The target was the ribosome assembly RNA-binding protein YhbY, from Myxococcota.

Target sequence: MELKGKQRRHLRALGHHLEPVVYVGRNGLGEPQYEAIRQALYDHELIKIKLGKGAEIDLKEMVESIVANTRAACVQTLGKTALFYAPNPDHQRIKLPDPEKDGEDEGEEKP

Starting binder: GESEAERRRRIRRILEKYRPEFLAAGRFFRAPARAGDLPDTPEFIAALRLYRALSRLYHRQGLLSPEDQ

In silico complex, binder last:
């Protein structure tokens, strides 16, 4: 899914104090990990995932694999963590700002 | 045959009957995710997929409080 700059800033602010709810460890990313990630996104919509020290992949690979194998967007990376968002189709809890409400172009800011 | 409304009511009654078992399973499948080493077996994957499908059904029926999630 695609997120606009205003929406990314909103999600980044909401996620600032989150603790990781998923760790990617020695077994890396496979179908059981993706299913667990899908459930966590369904429960919370916005989650942090941390790359563990024993993992064989780096953070970029982790993010690319999760985006490719789930419907989540990566909002931010910081250190060994990445913040992911996917709306709950049955009960969306996080309301995203309207990207075109004011007609003013809000520049994207990346960490 | 059974109407859509009758089927929904029957499904809801079944979900209500087994809600304690679903919540118990949730304590396993929704544990905070230091579970980076999940089993990579067909049986575990099938169980997790079934849990996820039930989670959606319970949610759509309004049978989960925020505390159950």
């Amino acid at each position: 899914m695609e997120l606009k700059g205003k929406q990314r800033r909103h999600l980044r602010a909401l996620g600032h104090h989150l603790e990781p709810v998923v760790y990617v460890g020695r077994n890396g990313l496979g179908e059981p990990q993706y299913e667990a990630i899908r459930q966590a996104l369904y429960d919370h919509e916005l989650i942090k995932i941390k790359l563990g020290k024993g993992a064989e992949i780096d953070l970029k690979e982790m993010v690319e694999s999760i985006v490719a194998n789930t419907r989540a967007a990566c909002v931010q990376t910081l250190g060994k963590t990445a913040l992911f968002y996917a709306p709950n189709p049955d009960h969306q809890r996080i309301k995203l700002p309207d990207p075109e409400k004011d007609g003013e172009d809000e520049g994207e800011e990346k960490p | 045959g059974e109407s859509e409304a009758e089927r929904r009511r029957r499904i809801r009654r079944i979900l209500e009957k087994y809600r304690p078992e679903f919540l118990a399973a949730g304590r396993f499948f929704r544990a905070p995710a230091r579970a980076g080493d999940l089993p990579d077996t067909p049986e575990f994957i099938a169980a997790l997929r079934l849990y996820r499908a039930l989670s959606r059904l319970y949610h759509r029926q309004g049978l989960l409080s925020p505390e159950d999630q």

All structures here were computed, and the effect of each mutation was inferred from those predictions rather than measured.

## Trial 1: position 56

We begin in the binder's second helix, with arginine 56 to tyrosine. Predicted affinity decreased sharply. The arginine had packed against the target's Tyr42, and with tyrosine in its place the binder had no reliable pose. Perhaps a long, flexible side chain could lie along that ring in a way a second rigid ring could not.

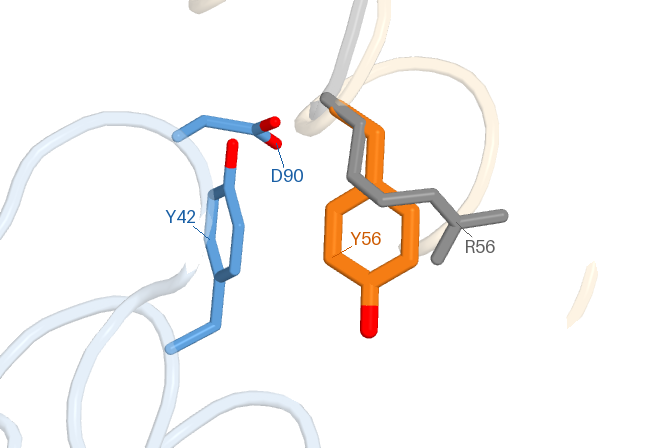
Arginine 56 to tyrosine near the target's Tyr42 and Asp90, with the old side chain in gray, the new in orange and target residues in blue. Throughout, dashed lines are the polar contacts of just the one model drawn; the text goes by what most predictions agree on, which may be fewer bonds.

## Trial 2: position 55

One residue back, serine 55 to tyrosine also brought a large decrease in predicted affinity. The serine had made a hydrogen bond to the target's Gln39, whereas the mutant could not be placed with confidence. Both side chains carry a hydroxyl, but tyrosine holds it much farther out, probably too far for the same bond.

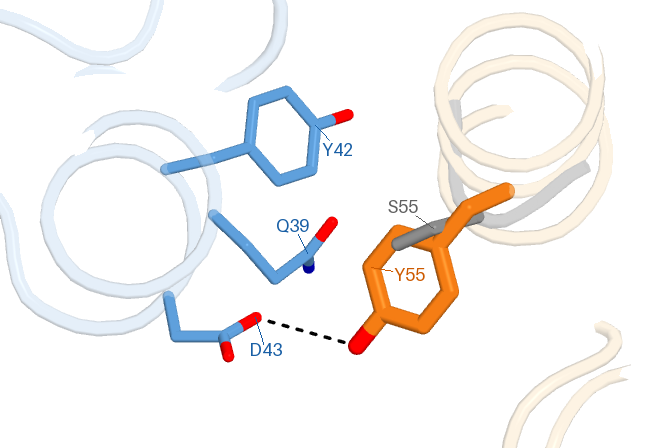
Serine 55 to tyrosine, with the target's Gln39, Tyr42 and Asp43.

## Trial 3: position 52

With arginine 52 to serine, predicted affinity decreased steeply. Look at how much this second-helix arginine had done: it lay against the target's Glu35, Arg38 and Gln39, and formed a salt bridge with Glu35. Serine offers neither the reach nor the charge, and no dependable pose emerged. Those contacts apparently outweighed any repulsion from Arg38.

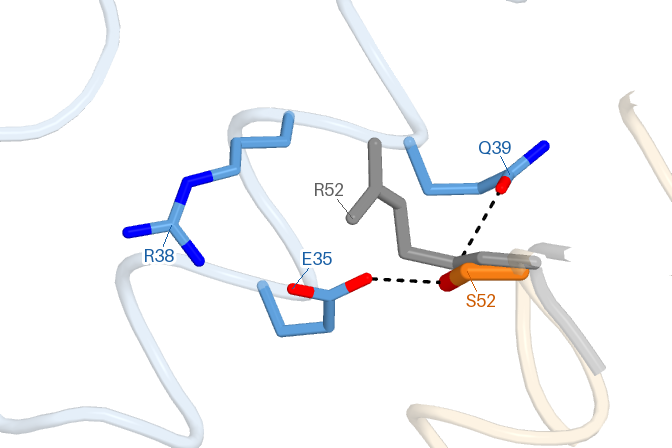
Arginine 52 to serine, beside the target's Glu35, Arg38 and Gln39.

## Trial 4: position 38

In the loop between the binder's helices, leucine 38 to isoleucine produced a large increase in predicted affinity. Leucine had rested on the target's Pro32. Isoleucine kept that contact, added Gln33, and made a backbone hydrogen bond with Asn27.

The surroundings shifted too. The binder's Arg34 gained packing on the target's Val21, Arg52 a hydrogen bond to Gln39, and Gln69 a contact with Asp43. Meanwhile the binder's Asp40 and Phe44 left the target's Pro32, and Ile45 left Glu31. Isoleucine branches closer to the backbone than leucine, which may have settled the loop into a better fit. This design became the reference.

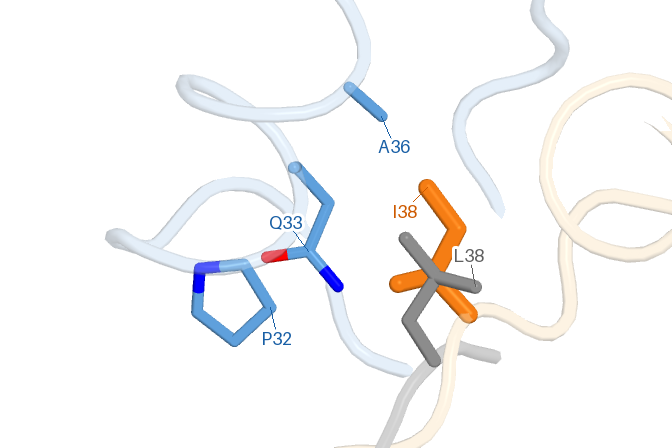
Leucine 38 to isoleucine, with the target's Pro32, Gln33 and Ala36.

## Trial 5: position 34

Near the end of the first helix, arginine 34 to phenylalanine decreased predicted affinity. Arginine had packed on the target's Val21. The ring went instead to Val22 and Ala36, and residue 34 took over the backbone hydrogen bond that the binder's Ala33 had made with the target's Tyr23. A few neighbors gained contacts, but the binder's Arg52 lost its hydrogen bond to Gln39. Burying the ring seems to have shifted this segment at a net cost.

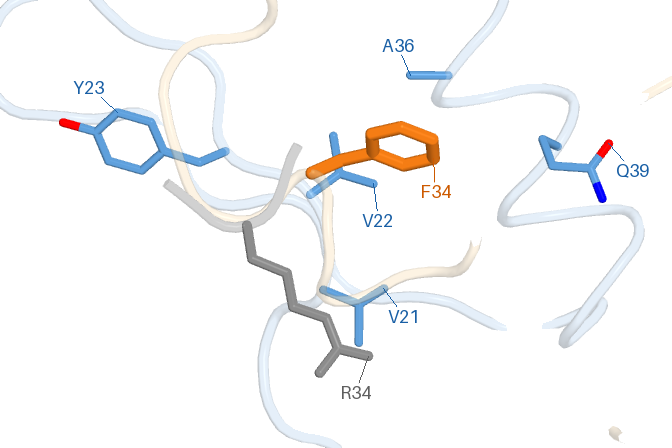
Arginine 34 to phenylalanine, among the target's Val21, Val22, Tyr23, Ala36 and Gln39.

## Trial 6: position 28

Predicted affinity was essentially unchanged by phenylalanine 28 to alanine. Neither side chain at this first-helix position made lasting contact with the target, which probably explains why removing a whole ring mattered so little. The reference kept its phenylalanine.

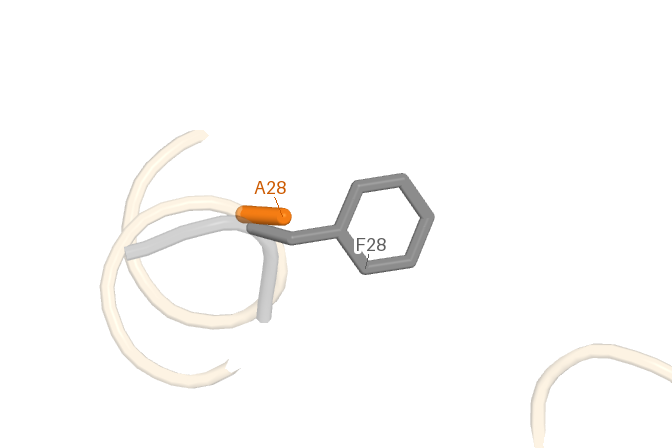
Binder phenylalanine 28 to alanine, with no target residue near enough to draw.

## Trial 7: position 33

Next came alanine 33 to leucine, and predicted affinity decreased. The binder's backbone hydrogen bond with the target's Tyr23 survived, and leucine added packing on Val22 and Ala36. The contacts alone do not explain the loss, though a larger side chain may have been a tight fit so near the target's strand.

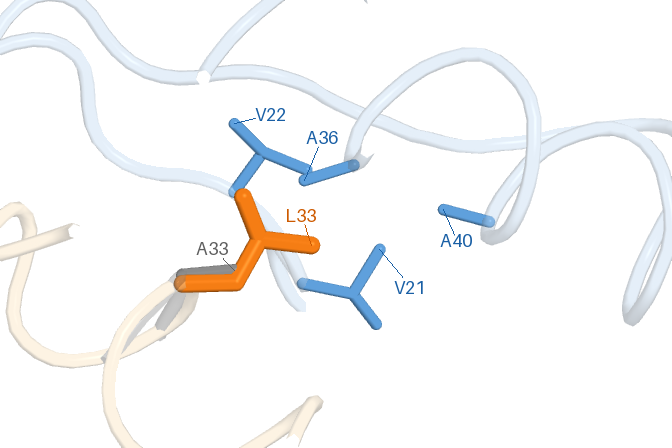
Alanine 33 to leucine, with the target's Val21, Val22, Ala36 and Ala40.

## Trial 8: position 48

Back on the second helix, leucine 48 to phenylalanine led to a decrease in predicted affinity. Leucine had sat on the target's Glu35 and Ala36, and phenylalanine touched both, plus Gln39. The binder's Pro66 also reached the target's Arg93, and its Arg52 no longer had the charge of Arg38 close by. All of that sounds helpful, so the cause is unclear. Possibly the flat ring suited this surface less well than leucine did.

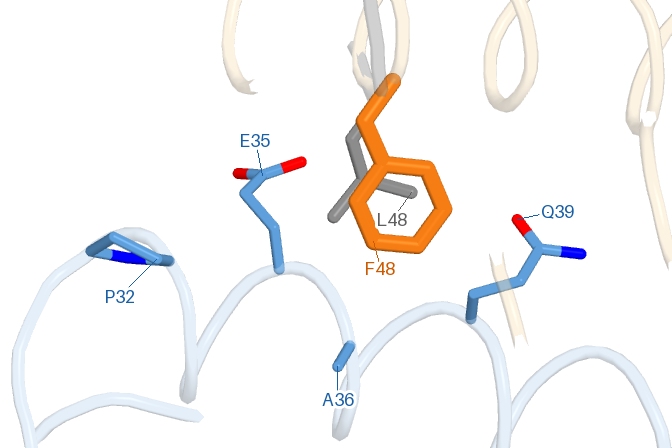
Leucine 48 to phenylalanine, with the target's Pro32, Glu35, Ala36 and Gln39.

## Trial 9: position 49

Predicted affinity decreased greatly with arginine 49 to valine. From the second helix, the arginine had formed salt bridges with two target glutamates, Glu31 and Glu35. Valine, short and uncharged, only grazed Glu35. New contacts from the binder's tail, Pro66 with the target's Arg93 and Gln69 with His44, evidently could not replace the charge pairing.

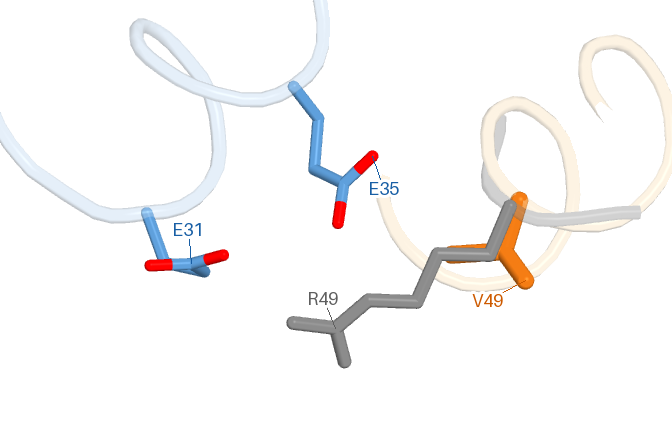
Arginine 49 to valine, facing the target's Glu31 and Glu35.

## Trial 10: position 45

Isoleucine 45 to valine, early in the second helix, left predicted affinity about where it was. Both residues packed on the target's Pro32, and in the mutant the binder's Pro66 also touched Arg93. The slightly smaller branched side chain appeared to do the same job, and the reference retained isoleucine.

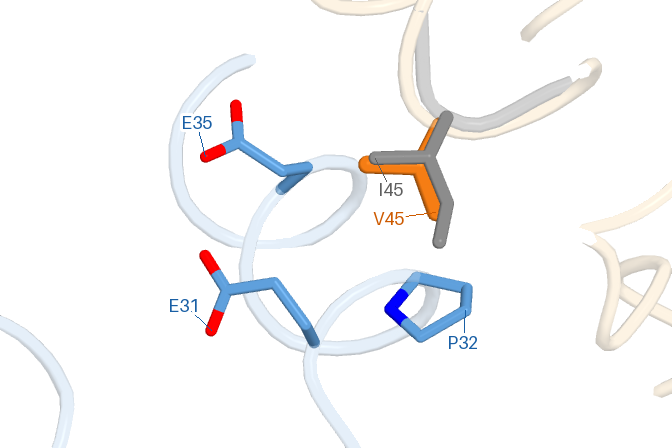
Isoleucine 45 to valine, near the target's Glu31, Pro32 and Glu35.

## Trial 11: position 32

In the binder's first helix, proline 32 to histidine increased predicted affinity. Neither residue made a steady contact with the target, so the contacts offer no explanation. Proline restricts the backbone, and replacing it may have let the adjoining Ala33 and Arg34 sit more comfortably. This design became the reference, carrying both Ile38 and His32.

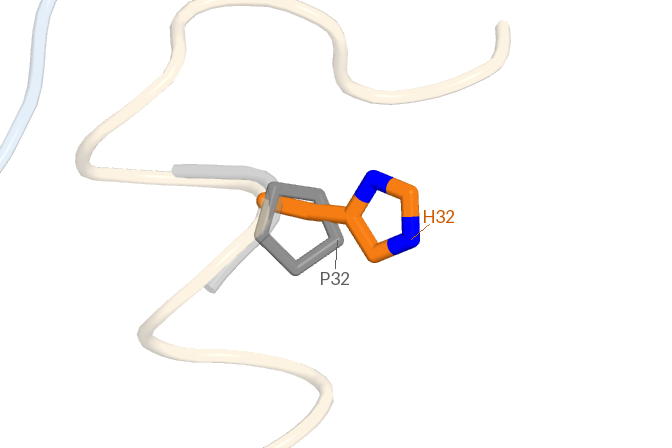
Binder proline 32 to histidine, with no target residue within drawing range.

## Trial 12: position 52

Arginine 52 to glutamine gave a large decrease in predicted affinity. The arginine had supplied a salt bridge to the target's Glu35, a hydrogen bond to Gln39, and packing on both and on Arg38. Glutamine merely brushed those three. Taken with the serine result, this suggested that polarity was not enough, and that the position needed arginine's length, its charge, or both.

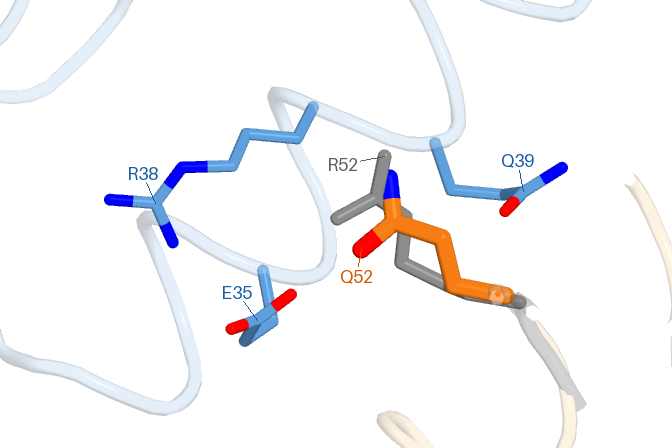
Arginine 52 to glutamine, beside the target's Glu35, Arg38 and Gln39.

## Trial 13: position 55

Serine 55 to tyrosine was repeated on the current reference, and predicted affinity decreased, though less drastically than before. This time there was a pose to inspect. Tyrosine gave up the hydrogen bond to the target's Gln39, packed on Tyr42 and Asp43, and hydrogen-bonded to Asp43. Farther along, the binder's His59, Arg60 and Gln69 lost their packing on the target's Tyr42, Asp90 and Asp43, respectively. The ring seems to have pried that end of the binder away.

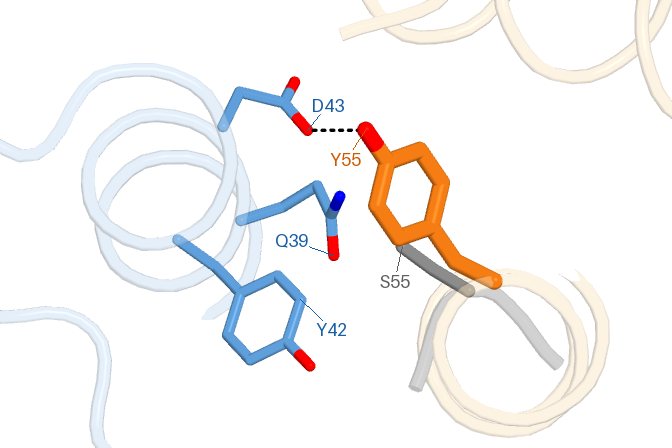
Serine 55 to tyrosine, shown with the target's Gln39, Tyr42 and Asp43.

## Trial 14: position 49

A steep decrease in predicted affinity followed arginine 49 to histidine. Where arginine had bridged the target's Glu31 and Glu35, the mutant yielded no trustworthy pose. Histidine is shorter and mostly neutral at physiological pH, so, like valine, it presumably could not serve this acidic pair.

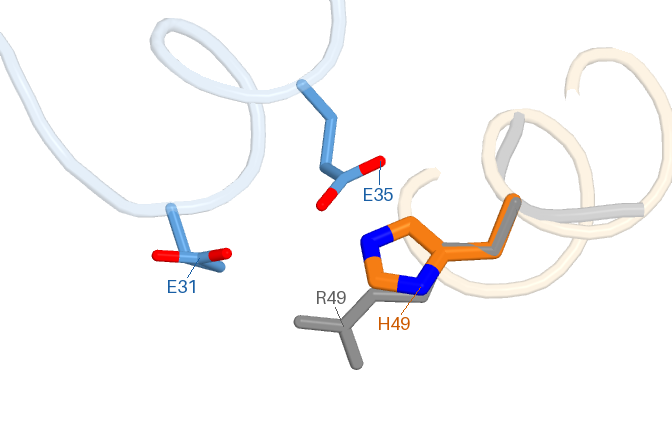
Arginine 49 to histidine, overlaid on the earlier design's pose, with the target's Glu31 and Glu35.

## Trial 15: position 55

With serine 55 to aspartate, predicted affinity decreased. Aspartate preserved the hydrogen bond to the target's Gln39, but put a negative charge near Asp43. The binder's Arg30 gained a salt bridge to Asp43 and its Arg34 a hydrogen bond to the backbone of the target's Pro20, while Gln69 lost contact with Asp43. Repulsion is the likely cause here. Together with the tyrosine trials, this pointed to a site best suited to something small and neutral.

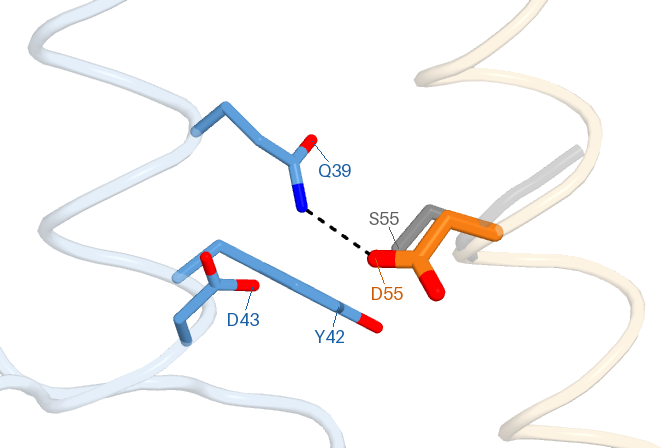
Serine 55 to aspartate, with the target's Gln39, Tyr42 and Asp43.

## Trial 16: position 36

In the binder's connecting loop, glycine 36 to tyrosine decreased predicted affinity. Glycine had only skimmed the target's Tyr23 and Gly25, while tyrosine packed on Tyr23 and Gly52. The added contact does not account for the result, but the loop may have needed a backbone shape that glycine adopts more easily.

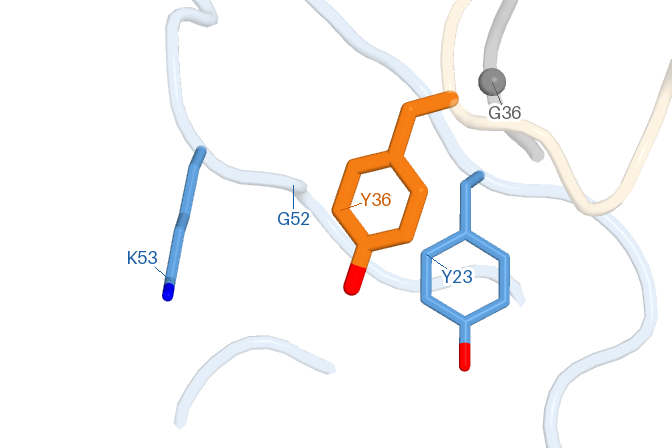
Glycine 36 to tyrosine, near the target's Tyr23, Gly52 and Lys53.

## The final design

The best design came from trial 11 and carried two mutations, leucine 38 to isoleucine and proline 32 to histidine. Its interface was modelled with confidence, and its predicted affinity was far above that of the starting binder.

Final binder: GESEAERRRRIRRILEKYRPEFLAAGRFFRAHARAGDIPDTPEFIAALRLYRALSRLYHRQGLLSPEDQ

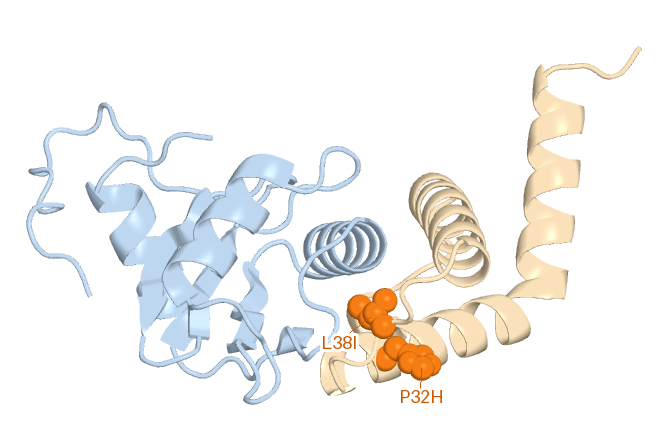
The whole final complex, with the target in pale blue, the binder in pale orange and the side chains that differ from the start as orange spheres.

So what did this target want? The predictions favored a binder helix laid along the target's helix from Glu31 to Tyr42, with long, positive side chains facing its glutamates. The binder's Arg49 paired with Glu31 and Glu35, and Arg52 with Glu35 and Gln39. Every replacement tried at those positions was very costly, as was tyrosine in place of Arg56, which lay on the target's Tyr42. Between the arginines, small, neutral Ser55 suited the target's Gln39 better than a bulky or acidic residue.

For packing, the predictions favored aliphatic side chains on the binder: isoleucine at 38 and isoleucine or valine at 45 against the target's Pro32, and leucine at 48 against Glu35 and Ala36. Along the target's strand, they favored keeping Ala33, with its backbone bond to Tyr23, and Arg34 on Val21, with histidine rather than proline at binder position 32 and glycine at 36.

The main thing to avoid was bulk added for the sake of contact. Leucine at 33 and aromatic rings at 34, 36, 48 and 55 all touched new parts of the target, and all decreased predicted affinity.